Mutational analysis of a nanobody modelled against the RRM domain of human probable RNA-binding protein 19

Target sequence: TVILVKNLPAGTLAAQLQETFGHFGSLGRVLLPEGGITAIVEFLEPLEARKAFRHLAYSKFHHVPLYLEWAPV

Starting nanobody sequence: QVQLVETGGGLVQTGGSLRLSCKASGRISGISSLGWFRQAPGKERDFVAKIRVGGGSTTYADSVKGRFTISRDNASNMVYLLMNNLKPEDTAVYYCAATALRRLPGGGQLIEIYWGQGTQVTVSS

Folding the sequences together gives this model.
Amino acid sequence: TVILVKNLPAGTLAAQLQETFGHFGSLGRVLLPEGGITAIVEFLEPLEARKAFRHLAYSKFHHVPLYLEWAPV
Amino acid sequence: QVQLVETGGGLVQTGGSLRLSCKASGRISGISSLGWFRQAPGKERDFVAKIRVGGGSTTYADSVKGRFTISRDNASNMVYLLMNNLKPEDTAVYYCAATALRRLPGGGQLIEIYWGQGTQVTVSS
């Protein structure tokens, strides 16, 4: 139930990702490494994660499309 | 780790009141906000209210403004949701949530969200 969120703009805050992805369900963690353009977003429920993936893949986030992948367990 | 325990749920008639309580324990340093969410049967979990640690600013969902009040007791690490003028549409499982901001080694950002087990609130007509 973990999504890799790729192609993030410079200056992205983990709180922005929490807000965006949290609309689709209850999150457990948001991890954004220093200087990284890839974040990890973890959902508590698999169905909520799948809903977020379908709705947010290739959607615009601060003027760039998000690329989503399922993280390996 | 942070543990959250909700109490105070129950059955109440339309127009009634309940006060929910949530006790936070464990590694509570770094918690930036505490709040309440709810989930009605067949629906997604919805935001209800939150209170920020430090400044005490509060935020409410539009559907509960004027009826619900969130508060926090810093000394006991308790957060409360006073629910007045309850309506049948307020029926849901209410979850306490805590958001912790953590700093990664090397300077990255980590947000951890901790959830309680939930307490049932049922509002009858």

The site on this RNA recognition motif (RRM) comprised a helix bearing A14 and Q18, a loop around S26, and the strand from G28 to L32. The nanobody's third complementarity-determining region (CDR3) ran along that strand, with backbone hydrogen bonds from Q109, I111 and I113 to target L32, V30 and G28, respectively. Binder L104 and L110 rested on target L31. In the framework, R45 and W115 met the target's S26 loop, and E44 formed a salt bridge with target K51.

All structures, and the effects of all mutations, were inferred from computer predictions rather than measured. Each trial was made from, and compared with, the current lead, initially the starting nanobody. Mutations always refer to the binder, and both chains are numbered sequentially, without an antibody numbering scheme.

Trial 1. K50R+G55S+T99N strengthened the modelled interaction and became the current lead. In CDR2, K50 had made no steady contact, whereas R50 hydrogen-bonded to target S26. In CDR3, T99 had only grazed target Q18, while N99 bonded to the backbone of target L27. S55, like the glycine before it, stayed free. The pose shifted: binder S32 gained a hydrogen bond to target Q18 and framework F37 settled against target S26 and L44, while the R45 bond and some CDR3 packing were lost. The new polar contacts plausibly helped, but no mutation was tested alone.

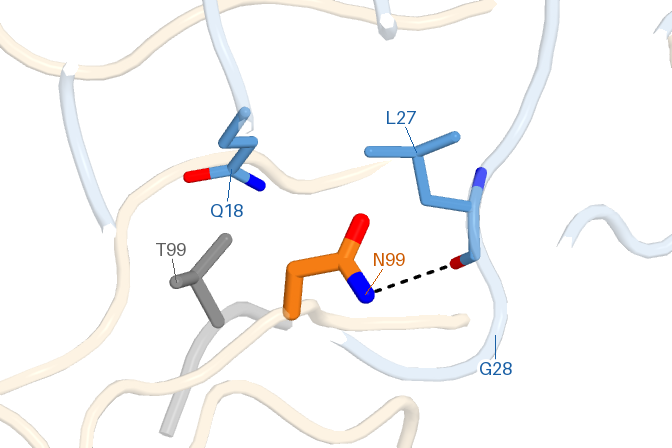
T99N with target Q18, L27 and G28, showing the old side chain in gray, the new one in orange and target residues in blue. Throughout, dashed lines are the polar contacts of just the one model drawn; only those that persist from model to model count as bonds in the text.

Trial 2. G107R+L110M, both in CDR3, ranked worse and was discarded. R107 made a backbone hydrogen bond to target E34, which glycine had only brushed. L110 had lain against both R29 and L31 of the target, but methionine kept only L31. Branched leucine may cover this part of the strand better, although either mutation could have been responsible.

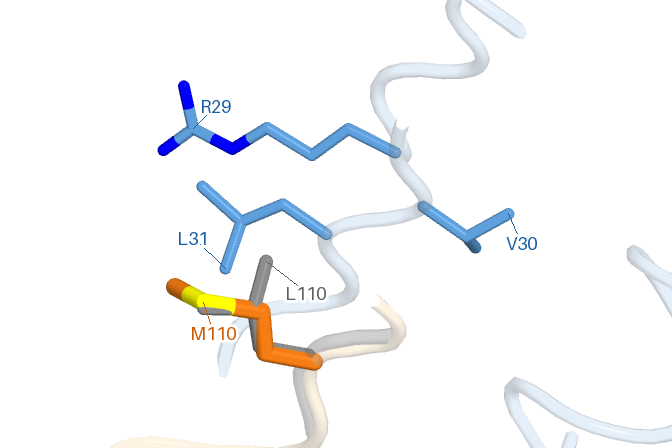
L110M beside target R29, V30 and L31.

Trial 3. With L101W+L104V+Q109H, the modelled interaction became far weaker, and the lead was retained. No reliable pose emerged. Of the three CDR3 residues replaced, the leucines had made only marginal contact with target A14 and L31, whereas Q109 had hydrogen-bonded to the backbone of target A14 and L32. Q109 therefore had the most to lose.

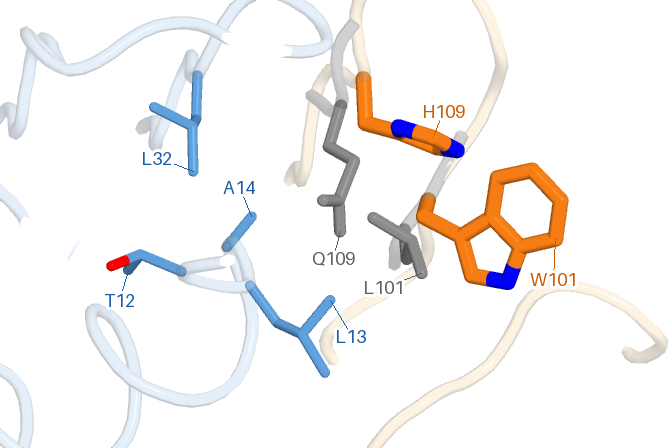
Q109H and L101W with target T12, L13, A14 and L32.

Trial 4. N99F+I113V ranked below the current lead and was not kept. F99 packed against target Q18, but its ring could not supply the hydrogen bond that asparagine had made to the target L27 backbone. V113 preserved the pairing with target G28. The pose moved, restoring starting contacts of binder W115 and I111 but giving up those of S32 and F37, which suggested that N99 had helped to hold the newer orientation.

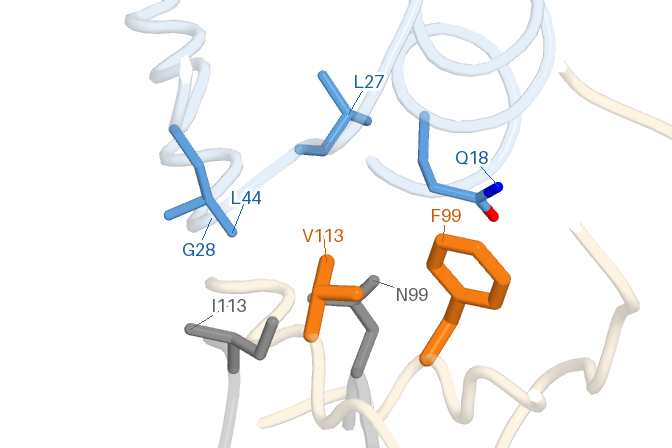
I113V and N99F near target Q18, L27, G28 and L44.

Trial 5. Q109H alone made the modelled interaction far weaker and was rejected. The complex could not be modelled with confidence, so this mutation was sufficient to reproduce the outcome of trial 3. A short, rigid imidazole probably could not follow glutamine in reaching the target A14 backbone while the main chain stayed paired with target L32.

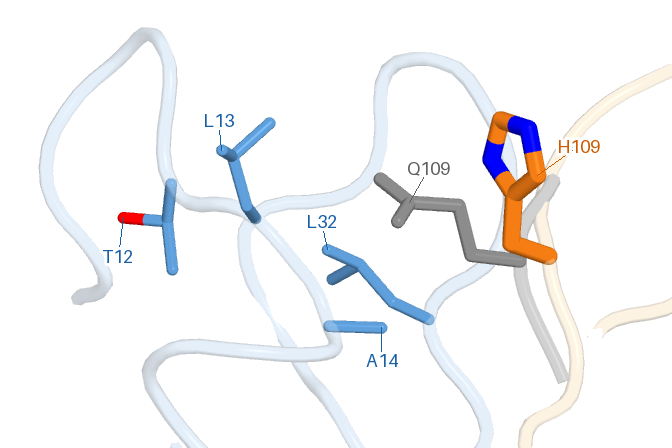
Q109H with target T12, L13, A14 and L32.

Trial 6. S32T+G54R ranked better, and both mutations were carried forward. In CDR1, threonine kept the hydroxyl group and the hydrogen bond that serine had made to target Q18. In CDR2, neither G54 nor R54 contacted the target steadily. The contacts thus did not explain the gain.

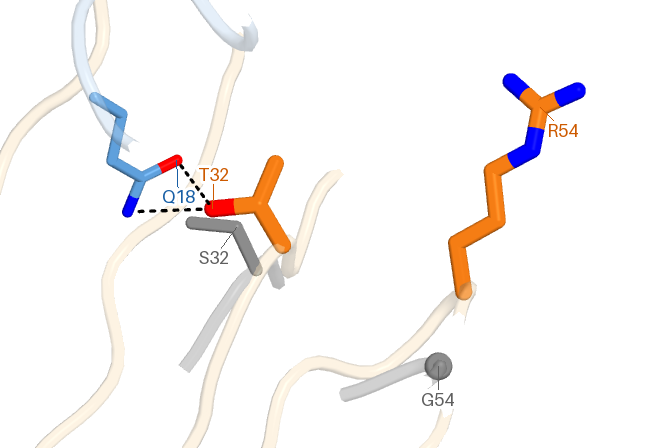
S32T and G54R, with target Q18.

Trial 7. L101G+L104F+G108E weakened the modelled interaction and was dropped. The light contacts of the two leucines with target A14 and L31 disappeared. E108 packed on target L31 and P33, where glycine had barely reached the surface, and binder Q109 added contacts with target T12 and L32. These additions may have been outweighed by altered CDR3 flexibility or by an acid placed near target E34.

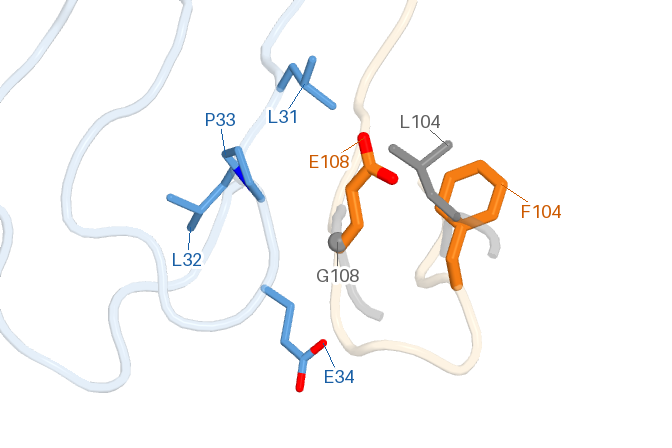
G108E and L104F with target L31, L32, P33 and E34.

Trial 8. G108D+I111T ranked far worse, leaving the lead unchanged. I111 had filled a patch formed by target A14, Q18 and V30. The smaller, more polar threonine kept only its packing and backbone bond with V30, and binder T32 lost its bond to target Q18. D108 went beyond glycine's faint contacts to pack on target P33 and bond to the E34 backbone, and binder R103 formed a salt bridge with E34. Lost hydrophobic packing was a likely cause, though I111T was not isolated.

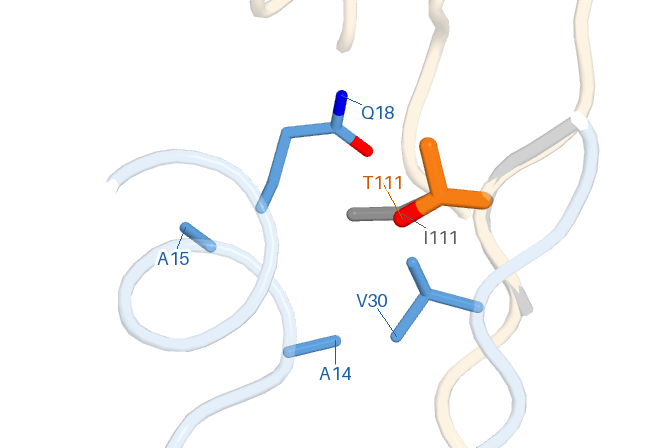
I111T with target A14, A15, Q18 and V30.

Trial 9. A far weaker modelled interaction followed G107E+L110P+I113Y, which was set aside. No dependable pose was obtained. In place of L110, which had covered target R29 and L31, proline could have distorted the paired strand. Tyrosine might have crowded the space that I113 occupied by target G28 and L44, and E107 might have been repelled by target E34.

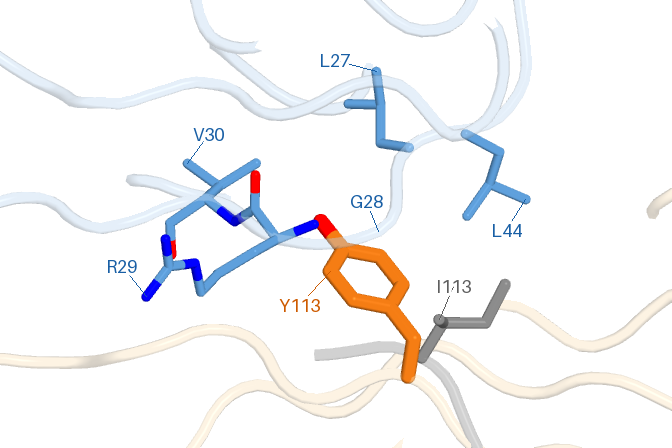
I113Y with target L27 to V30 and L44, the variant being laid onto the earlier design's pose.

Trial 10. S57R left the ranking essentially unchanged and was not adopted. This CDR2 serine had made no steady contact, and arginine reached target E19 to form a salt bridge. The lack of benefit was consistent with an exposed charge pair barely repaying the cost of shedding water and ordering a long side chain.

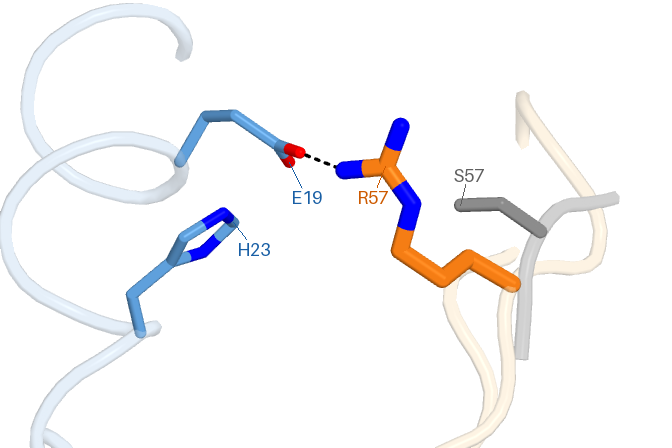
S57R near target E19 and H23.

Trial 11. Q109E+I113V ranked about level with the current lead, which stayed in place. Glutamate, close to glutamine in length and shape, kept the contacts with target A14 and L32, suggesting that geometry mattered more than neutrality here. V113 lost isoleucine's packing on target L44 but remained paired with G28. Its apparent tolerance pointed to N99F as the likelier liability in trial 4.

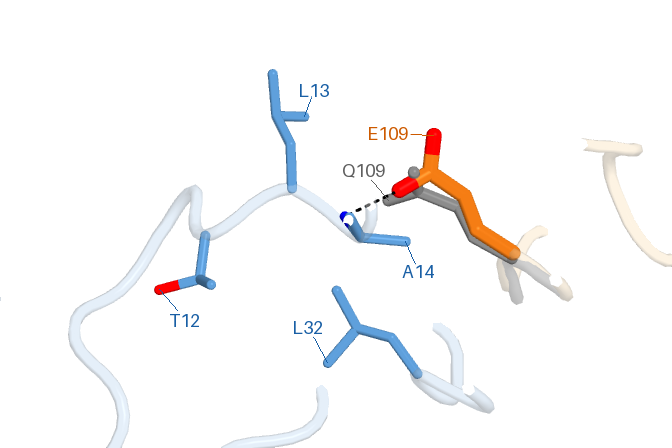
Q109E with target T12, L13, A14 and L32.

Trial 12. G107N had no appreciable effect on the modelled interaction and was not retained. Glycine's fleeting contact with target E34 vanished, and binder Q109 gained packing on target L32. Position 107 appeared peripheral enough to accept a small, neutral side chain.

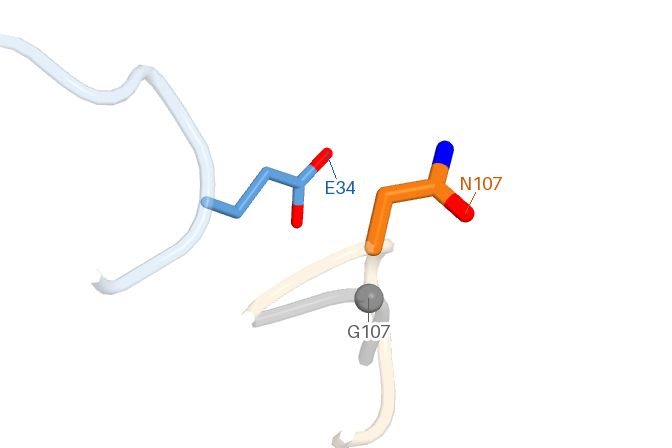
G107N with target E34.

Trial 13. L110R ranked far worse and was discarded. With no trustworthy pose, the cause could only be inferred. Leucine had packed against target L31 and R29, and arginine would both remove that compact nonpolar surface and bring a positive charge next to R29.

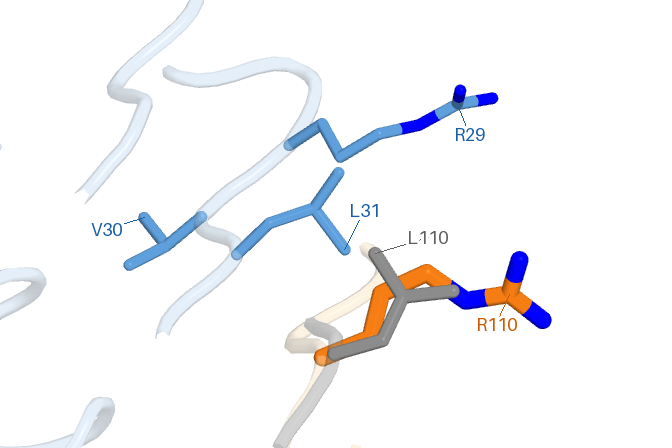
L110R beside target R29, V30 and L31.

Trial 14. G108D+L110W+I111D greatly weakened the modelled interaction, and the lead stood. The binder could not be placed reliably. Aspartate at 111 would put a charge in the largely nonpolar patch by target A14 and V30, while tryptophan might not fit where leucine had lain on target R29 and L31. G108D, at a lightly contacting position, was shared with trial 8, so its contribution remained unresolved.

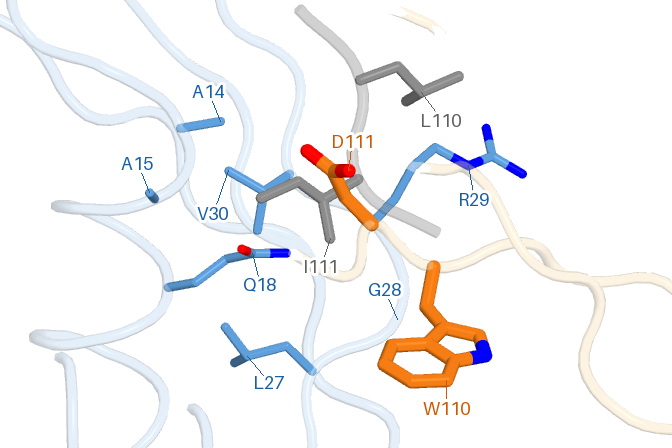
I111D and L110W with target A14, A15, Q18 and L27 to V30.

Trial 15. G108N+E112A+I113Y ranked far below the current lead and was dropped. No convincing pose was found. Binder G108 had only skimmed target L32 to E34, and E112 target G28 and R29, although E112A removed a charge complementary to R29. The recurrence of I113Y from trial 9 suggested, without proving, that a large ring fitted poorly against target G28.

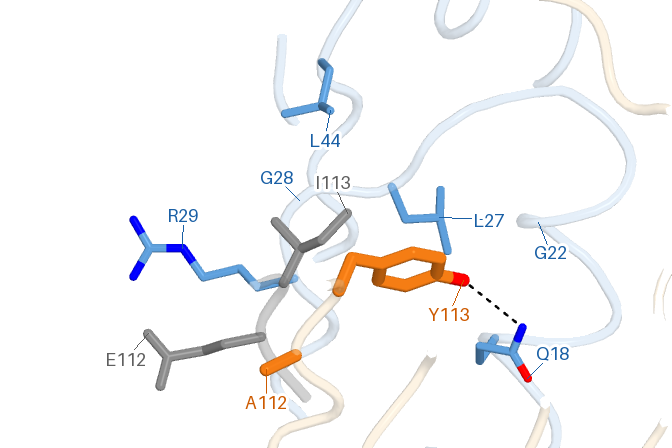
I113Y and E112A with target Q18, G22, L27, G28, R29 and L44.

Trial 16. R52L strengthened the modelled interaction and became the current lead. In CDR2, arginine had packed only on target E19, whereas leucine lay against E19, G22 and H23. A compact nonpolar group probably suited the flat helix surface around G22. Binder T32, S33 and R50 gained packing on target A15, Q18 and G25, respectively, and binder E44 no longer sat close to the like-charged target E45. I111 lost its packing on target Q18. In this design, binder R54 and S55 both engaged target E19.

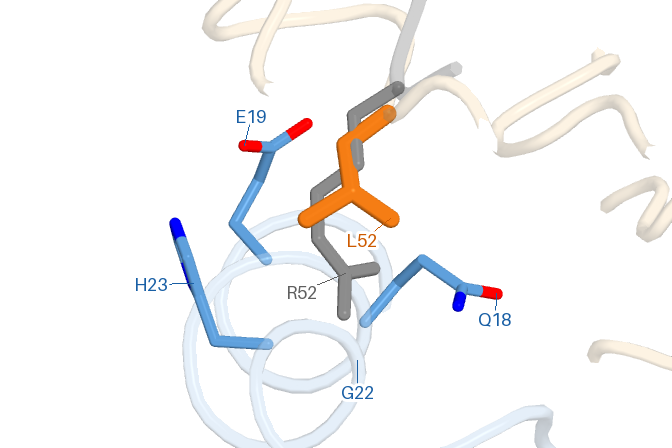
R52L with target Q18, E19, G22 and H23, the old binder being laid onto the new pose.

Trial 17. R54G+N99S+L104Y ranked far worse and was not carried forward. R54 had packed on target A15 and E19 and bonded to E19 through its backbone, but glycine made no steady contact. S99 bonded to target Q18 instead of the L27 backbone, and Y104 packed on target L31, which leucine had hardly touched. The pose shifted, recovering starting contacts of framework E44 and R45 while T32 lost its hold on the helix. Losing the contacts at 54 and 99 together probably destabilized the lead's orientation.

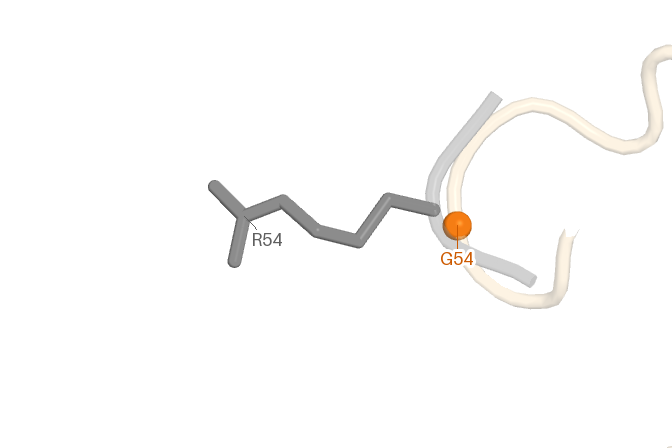
R54G, with the old binder laid onto the new pose and no target residue close enough to be drawn.

Trial 18. The modelled interaction weakened with S55M+G107A, so the lead was kept. S55 had hydrogen-bonded to target E19 through both backbone and side chain, whereas methionine, lacking a hydroxyl, made only glancing contact. A107, like glycine, merely brushed the target. Binder T32 and S33 lost packing on the helix despite new bonds from S33 and N99 to target Q18, and binder E44 again approached target E45. Given the tolerance of G107N, S55M was the likelier cause.

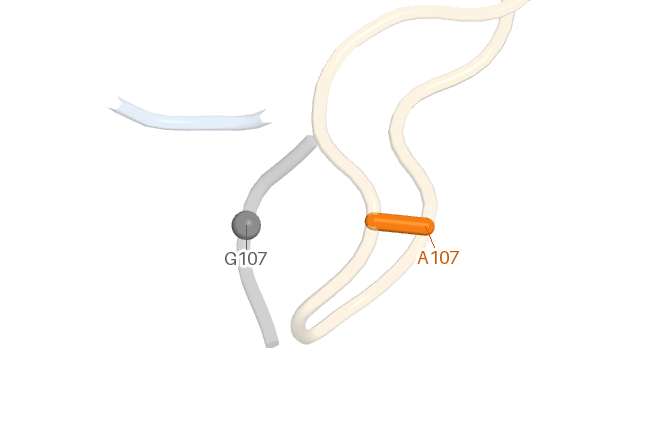
G107A, with the old binder laid onto the new pose and no target residue near enough to be drawn.

The best design overall came from trial 16 and carried S32T+K50R+R52L+G54R+G55S+T99N. It ranked far better than the starting nanobody, although its interface was predicted with only moderate confidence.

Final nanobody sequence: QVQLVETGGGLVQTGGSLRLSCKASGRISGITSLGWFRQAPGKERDFVARILVRSGSTTYADSVKGRFTISRDNASNMVYLLMNNLKPEDTAVYYCAANALRRLPGGGQLIEIYWGQGTQVTVSS

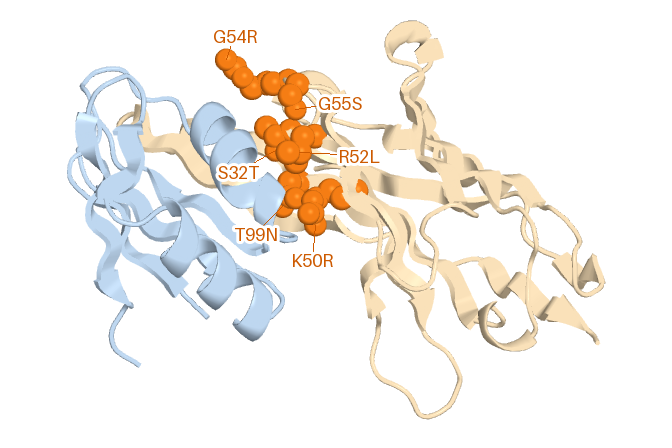
The final complex, with the target in pale blue, the binder in pale orange and side chains that differ from the start as orange spheres.

The predictions favored a CDR3 strand paired with the target backbone at G28, V30 and L32. Along it, the binder fared best with glutamine or glutamate at 109 to reach target A14, leucine at 110 over target R29 and L31, isoleucine at 111 between target A14 and V30, and isoleucine or valine at 113.

Against the target helix, the favored binder residues were leucine at 52 over G22 and H23, hydroxyl side chains at 32 and 55 for Q18 and E19, and arginine at 54 along A15 and E19. Binder R50 and N99 supplied hydrogen bonds to target S26 and L27, while F37 and W115 packed on target L44. Of these choices, only L52 was shown individually to improve the ranking.

The predictions argued most directly against histidine at binder position 109 and arginine at 110. On evidence from combined mutations, they also disfavored polar residues at 111, tyrosine at 113, and replacement of G108, N99 or S55. An added salt bridge at the rim brought no predicted gain in binding.